# Point mutations in a minibinder against a Massilia tetratricopeptide repeat protein

Target, a tetratricopeptide repeat protein from Massilia (possibly one domain of it): MALILDRQLDEAIFLECDAGATESDAGNFELAEKHYLKSWDMFPEPKFGWNSSQVRLYAISDFYLGWKKLEKALEWAMLVFKTELLEGDGTPQLKVGIIQFEMGNLDAAYAGFRDAFTISGKRTFQGFDKKYLNFYLAKAKEVK

Starting binder, 75 residues: MTKSEMRKLVFKIASDLVFAADEASKKGDLKRLKELLSTAESTVDKVAKTGLLISYDIMLRTPDMIASAIKRVES

The predicted pose of the binder on its target:
Amino acid sequence: MALILDRQLDEAIFLECDAGATESDAGNFELAEKHYLKSWDMFPEPKFGWNSSQVRLYAISDFYLGWKKLEKALEWAMLVFKTELLEGDGTPQLKVGIIQFEMGNLDAAYAGFRDAFTISGKRTFQGFDKKYLNFYLAKAKEVK
Amino acid sequence: MTKSEMRKLVFKIASDLVFAADEASKKGDLKRLKELLSTAESTVDKVAKTGLLISYDIMLRTPDMIASAIKRVES
Repeated sequence: MALILDRQLDEAIFLECDAGATESDAGNFELAEKHYLKSWDMFPEPKFGWNSSQVRLYAISDFYLGWKKLEKALEWAMLVFKTELLEGDGTPQLKVGIIQFEMGNLDAAYAGFRDAFTISGKRTFQGFDKKYLNFYLAKAKEVK
Repeated sequence: MTKSEMRKLVFKIASDLVFAADEASKKGDLKRLKELLSTAESTVDKVAKTGLLISYDIMLRTPDMIASAIKRVES
């Protein structure tokens, strides 16, 4: 069960993350990285236990994915598993699967997509590129 | 509206709902919590129609957080 972060601190962390997103949109990836990493450093202990912890980790992972720093994107996505996970939510597994797919690691991608599908079905894939669900479904039929 | 302005607006809405729900939870006010949950769900629907909602917006998590608070009060 997630703790609720102090309101003023939660806003300060968000604003740092927003500055990162703004710099990333402008193509200033190294400056954006500085903002994103600072936003994570601002979390008090227990860093992974707050209501905002998971969404900030996703934001950092998505930033690295957009910058094509795939190994870093994966590292940050894996940290989500340390947070208070919602029961029946396969999103953490899906995000790992997506990054593995973009790295060309198709066996690992399939495993992540299968875990996500097992936990919360095809609904988990809504809002993401259809190629990921299509890849999973096609490969799942092959291995039957 | 810029992407930053949209992110800030969505964050403010979610933050107001989360902290109102935290206060209602401390009082054991189930009626208020259920009203806040309905508001959060409606707000997610409205933001989604703009096409600007992204996967890591705290607003997307806000209905689940309020639902969790309801379960804590009921237990």

Helix 1 of the starting binder lay along the target's I4, R7 and F14 and the acidic D10, E11, D18 and D25. Helix 3 met the target around N51, Q54, V55 and Y58 and at the loop bearing L86 and D89. All structures and binding outcomes here were computed, and none was measured. Each mutation was made on the working design, the best at that point, and compared with it.

## 1. F to Y at position 11

Changing F to Y at position 11, in helix 1, improved predicted binding. The ring still lay against the target's D10, E11 and F14, and the residue now formed hydrogen bonds to D10 and the E11 backbone. A hydroxyl plausibly suited this acidic patch, although binder R61 also shifted, gaining hydrogen bonds to target N51 and losing its salt bridge to D89. This became the working design.

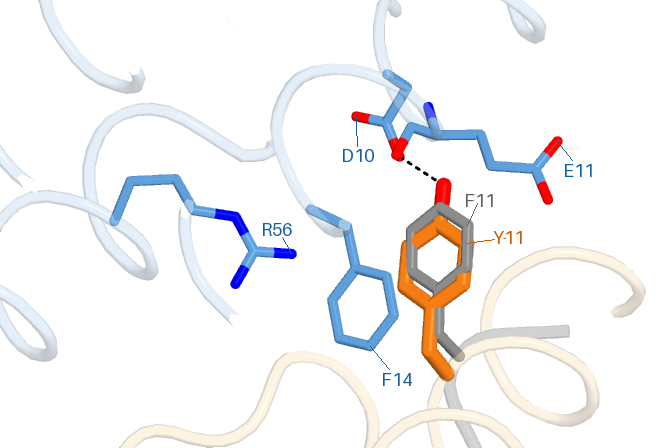
F to Y at position 11 beside target D10, E11, F14 and R56, with the old side chain gray, the new one orange and target residues blue. The close-ups each come from a single predicted structure, whose polar contacts are dashed; the text counts only contacts that most of the models share.

## 2. S to N at position 15

With S to N at position 15, in helix 1, predicted binding was unchanged. Serine's hydrogen bond to target R7 gave way to marginal contact with R7 and D10, suggesting that the bond contributed little. Serine was kept.

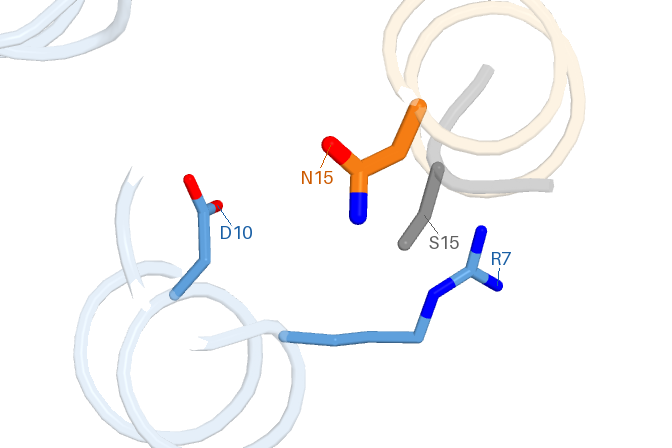
S to N at position 15, with target R7 and D10.

## 3. A to L at position 69

A to L at position 69, in helix 3, made no appreciable difference to predicted binding. Alanine had no stable contact with the target, and the longer leucine only grazed its M1. The mutation was dropped.

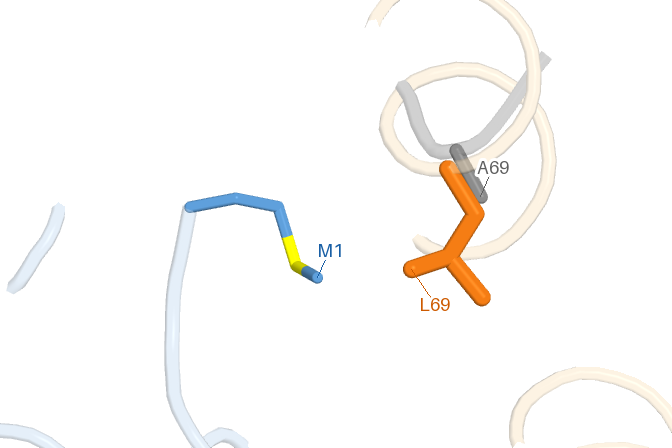
A to L at position 69, with target M1.

## 4. S to A at position 15

Predicted binding held level with S to A at position 15. Alanine has no hydroxyl to bond with target R7 and only brushed it, again suggesting a dispensable hydrogen bond. Serine stayed.

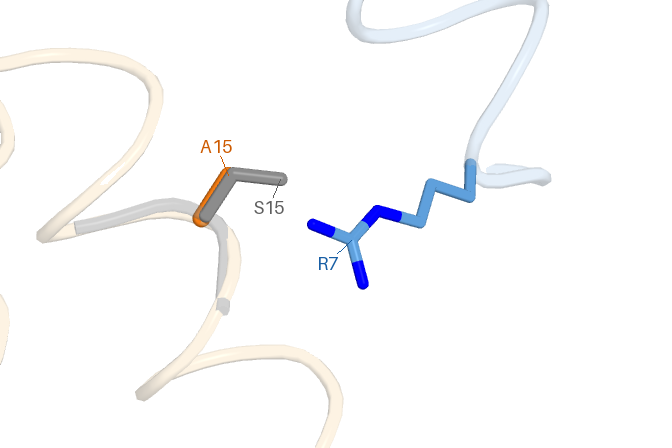
S to A at position 15, with target R7.

## 5. F to L at position 19

F to L at position 19, in helix 1, reduced predicted binding. Phenylalanine had spanned the target's I4 and R7, whereas the smaller leucine held only R7. Elsewhere, binder R61 lost its hydrogen bonds to target N51, and binder K71 its salt bridge to target E87, so the cost may not have been local. Phenylalanine was retained.

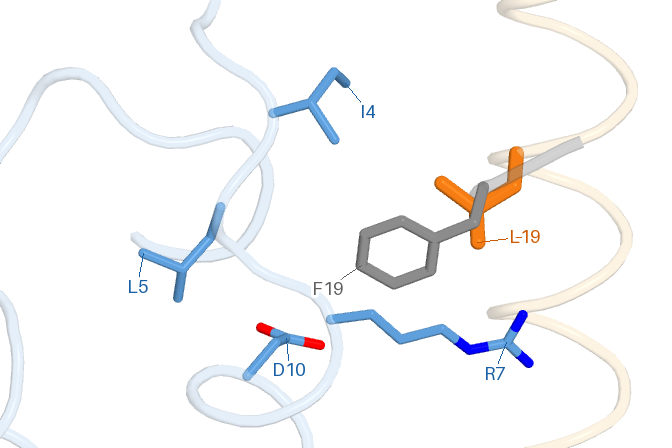
F to L at position 19, with target I4, L5, R7 and D10.

## 6. F to N at position 19

Predicted binding was reduced by F to N at position 19. The small, polar asparagine stayed against target R7 but left the hydrophobic I4. Binder R61 again lost its hydrogen bonds to target N51, and either loss could have contributed. The mutation was discarded.

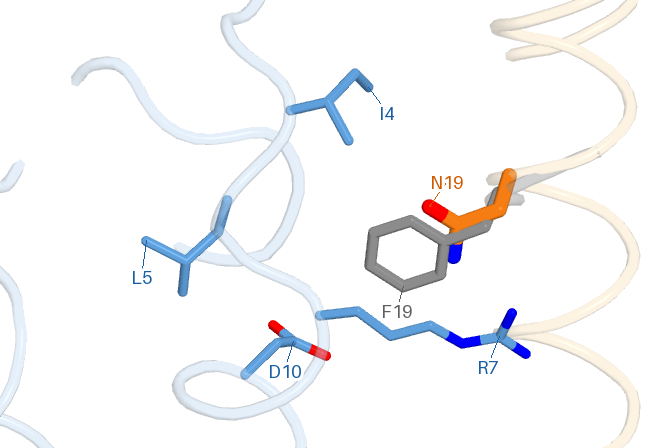
F to N at position 19, with target I4, L5, R7 and D10.

## 7. D to F at position 64

After D to F at position 64, in helix 3, predicted binding improved. Aspartate had touched only target L86, while phenylalanine also covered G88 and D89, and binder D57 gained a salt bridge to target K95. Removing a negative charge beside this acidic loop was a likely benefit. The mutation joined the working design.

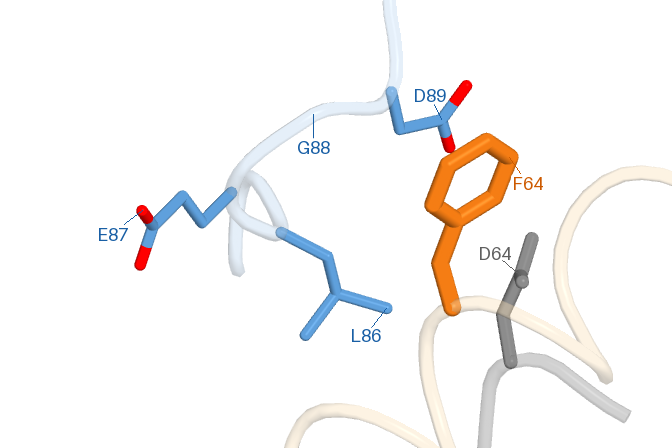
D to F at position 64, with target L86, E87, G88 and D89.

## 8. D to R at position 22

D to R at position 22, in helix 1, reduced predicted binding sharply. Both residues rested against target I4, so the local contacts did not explain the result. Binder R61, however, lost its hydrogen bonds to target N51 and the E84 backbone and paired with D89. The long, positive side chain may have disturbed how the binder sat. Aspartate was kept.

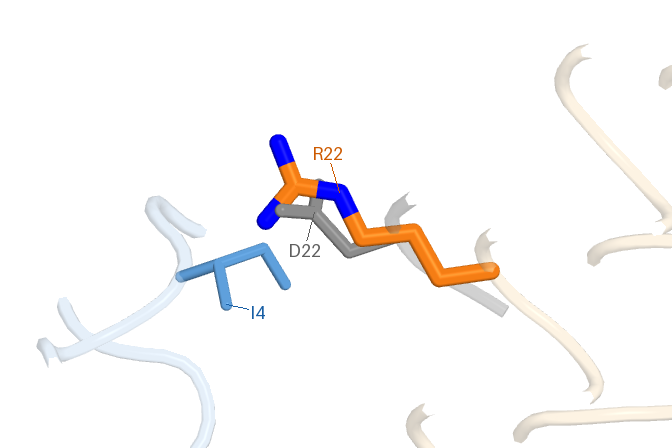
D to R at position 22, with target I4.

## 9. T to V at position 43

T to V at position 43, in helix 2, left predicted binding unchanged. Neither of these similarly shaped residues made lasting contact with the target, and threonine remained.

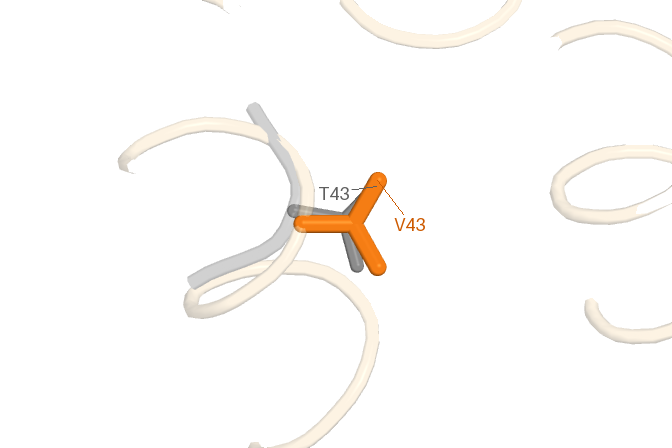
T to V at position 43, with no target residue near enough to draw.

## 10. R to Q at position 7

Predicted binding stayed about the same with R to Q at position 7, in helix 1. Arginine had formed salt bridges to target D18 and D25, bonded to T22 and leaned on A21, while glutamine only skimmed F14 and D18. A new salt bridge from binder K3 to target D25 may have compensated. Arginine was retained.

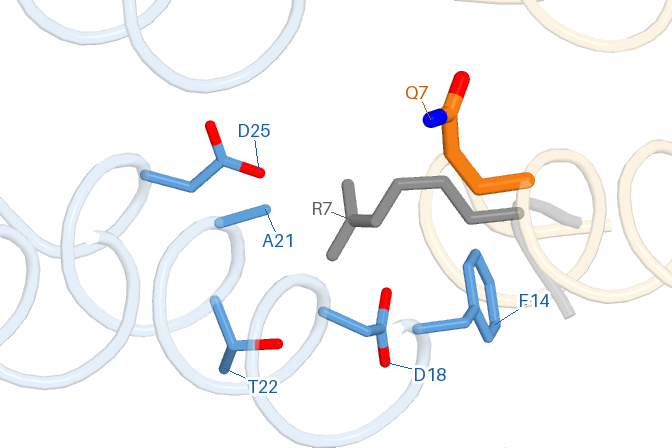
R to Q at binder position 7, with target F14, D18, A21, T22 and D25.

## 11. Y to Q at position 56

Y to Q at position 56, in helix 3, had little effect on predicted binding. Tyrosine had by now moved against target F128 and was hydrogen-bonded to the Q126 backbone. Glutamine kept neither contact, implying that they mattered little. It was not adopted.

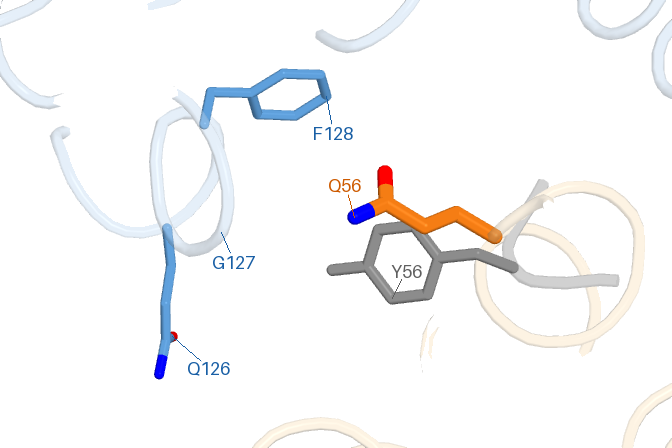
Y to Q at position 56, with target Q126, G127 and F128.

## 12. R to W at position 61

Changing R to W at position 61, in helix 3, reduced predicted binding. Arginine had hydrogen-bonded to target N51 and Q54 and the backbones of N51 and E84, and formed a salt bridge with E84. Tryptophan fitted against N51, Q54, V55 and L86, but of those bonds it kept only the one to Q54. Bulk apparently could not replace the charged network, and arginine stayed.

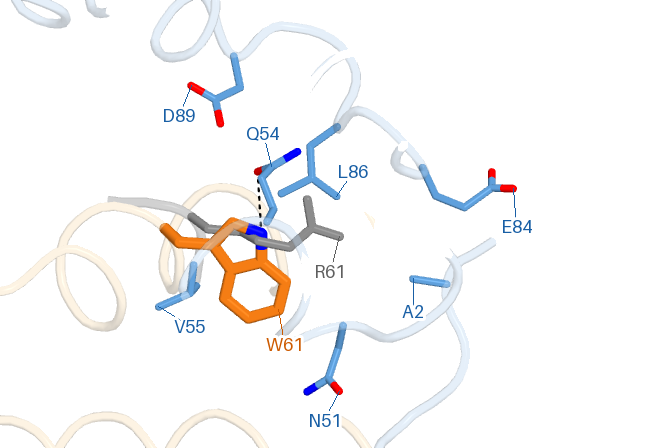
R to W at position 61, with target residues including N51, Q54, E84 and L86.

## 13. D to N at position 22

With D to N at position 22, predicted binding was unchanged. Asparagine met target I4 as aspartate had. The negative charge therefore seemed unnecessary, and arginine's earlier penalty more likely reflected its length or positive charge. Aspartate remained.

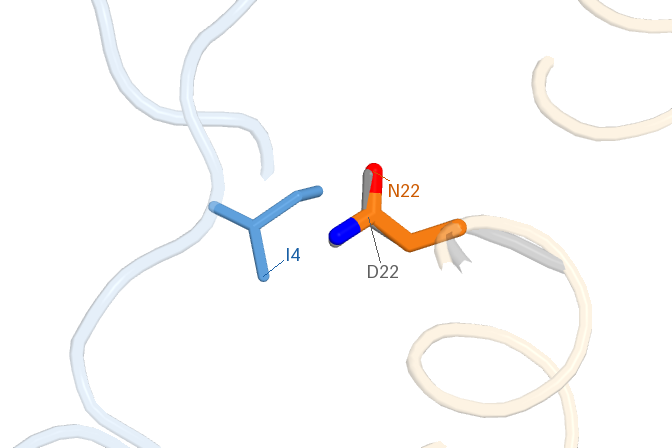
D to N at position 22, with target I4.

## 14. I to V at position 70

I to V at position 70, in helix 3, did not shift predicted binding. The mutation trimmed a side chain that had no persistent target contact before or after, and it was not kept.

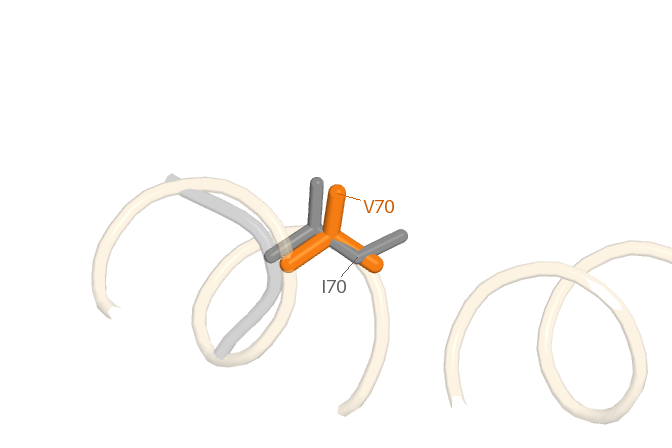
I to V at position 70, with no target residue within drawing range.

## 15. R to K at position 61

R to K at position 61 reduced predicted binding. Lysine kept the hydrogen bond to the target's N51 backbone and lay against Q54, V55 and L86, but lost the other hydrogen bonds and the E84 salt bridge. Charge alone thus seemed insufficient, probably because arginine's broad guanidinium group can engage several partners at once. Arginine was kept.

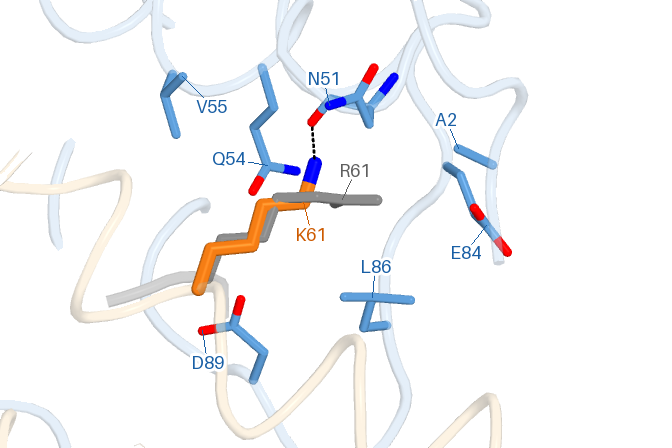
R to K at position 61, with target residues including N51, Q54, E84 and L86.

## 16. P to K at position 63

Predicted binding improved with P to K at position 63, in helix 3. Proline had no stable target contact, and lysine sat near the like-charged target R123, which did not explain the gain. Removing proline may have steadied the helix. Elsewhere, binder D45 gained a salt bridge to R123, and binder K8 and V18 met target L15 and I4, respectively. This became the working design.

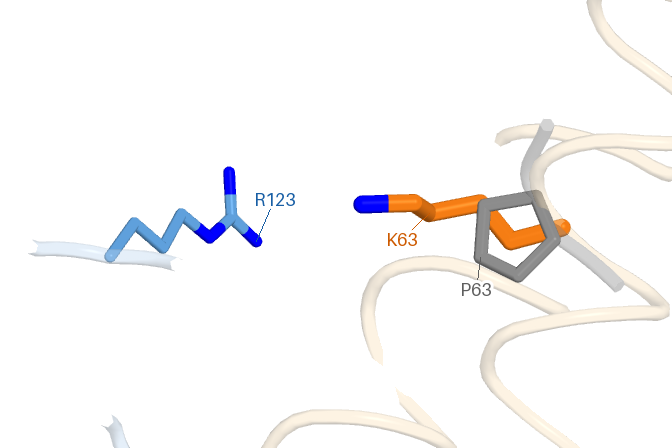
P to K at position 63, with target R123.

## 17. F to N at position 64

F to N at position 64 left predicted binding about level. Asparagine lost contact with target G88 but still met L86 and D89, adding a hydrogen bond to D89. That both neutral residues served suggested that losing aspartate's charge had mattered more than gaining a ring. Phenylalanine stayed.

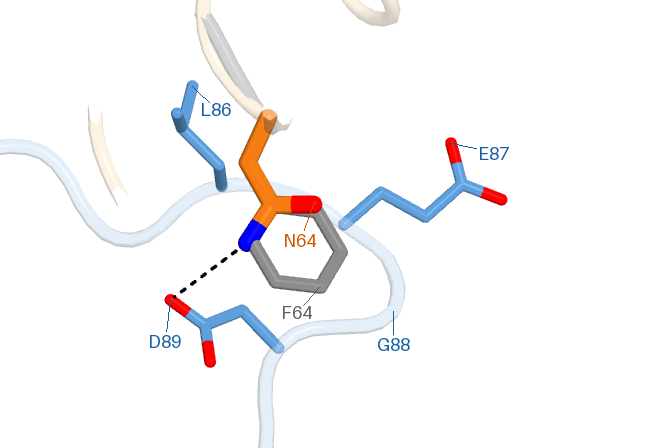
F to N at position 64, with target L86, E87, G88 and D89.

## 18. Y to T at position 11

Predicted binding was unchanged by Y to T at position 11. Threonine kept contact with target F14 but lost the packing and hydrogen bonds at D10 and E11. Those bonds were therefore not essential in this design, which left the reason for tyrosine's earlier gain uncertain. Tyrosine was retained.

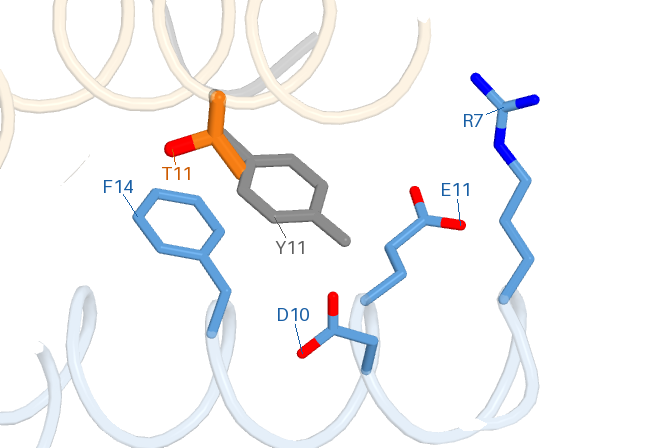
Y to T at position 11, with target R7, D10, E11 and F14.

## 19. F to L at position 19

F to L at position 19, repeated on the current working design, left predicted binding unchanged. Leucine again held target R7 and lost I4, but this time binder R61 kept its bonds to target N51. The earlier penalty thus appeared to depend on the rest of the interface. Phenylalanine remained.

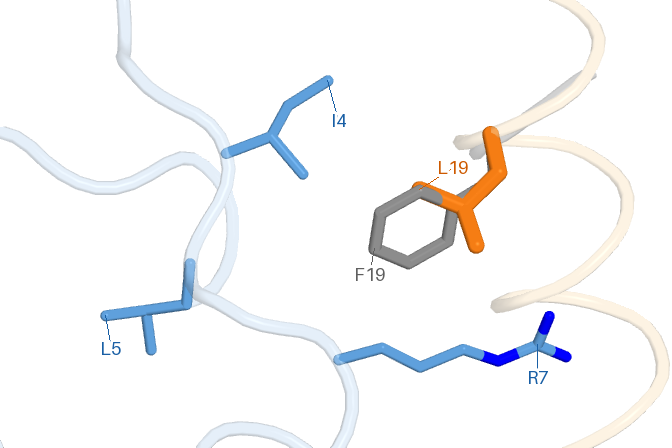
F to L at position 19, with target I4, L5 and R7.

## Final design and target preferences

The best design was number 16, combining F to Y at position 11, D to F at position 64 and P to K at position 63. Its predicted binding was greatly improved over the start, with a confidently modelled interface.

Final binder: MTKSEMRKLVYKIASDLVFAADEASKKGDLKRLKELLSTAESTVDKVAKTGLLISYDIMLRTKFMIASAIKRVES

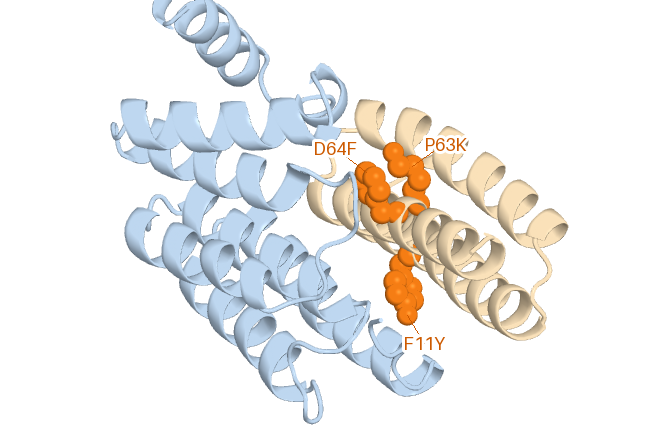
The final complex, with the target pale blue, the binder pale orange and side chains differing from the start as orange spheres.

In helix 3, the predictions favored arginine at binder position 61, bonded to target N51, Q54 and E84. Every design with reduced predicted binding had lost part of that network. They also favored a neutral residue at 64, facing the acidic loop around target L86, and lysine over proline at 63.

In helix 1, they favored tyrosine at 11 against target F14 and its acidic neighbors, though threonine later served equally. Phenylalanine was the safest choice at 19, covering target I4 and R7, and 22 accepted a short aspartate or asparagine. Binder positions 7, 15, 43, 56, 69 and 70 tolerated the mutations tried. The predictions argued most strongly against arginine at 22, and also against tryptophan or lysine at 61, aspartate at 64 and asparagine at 19.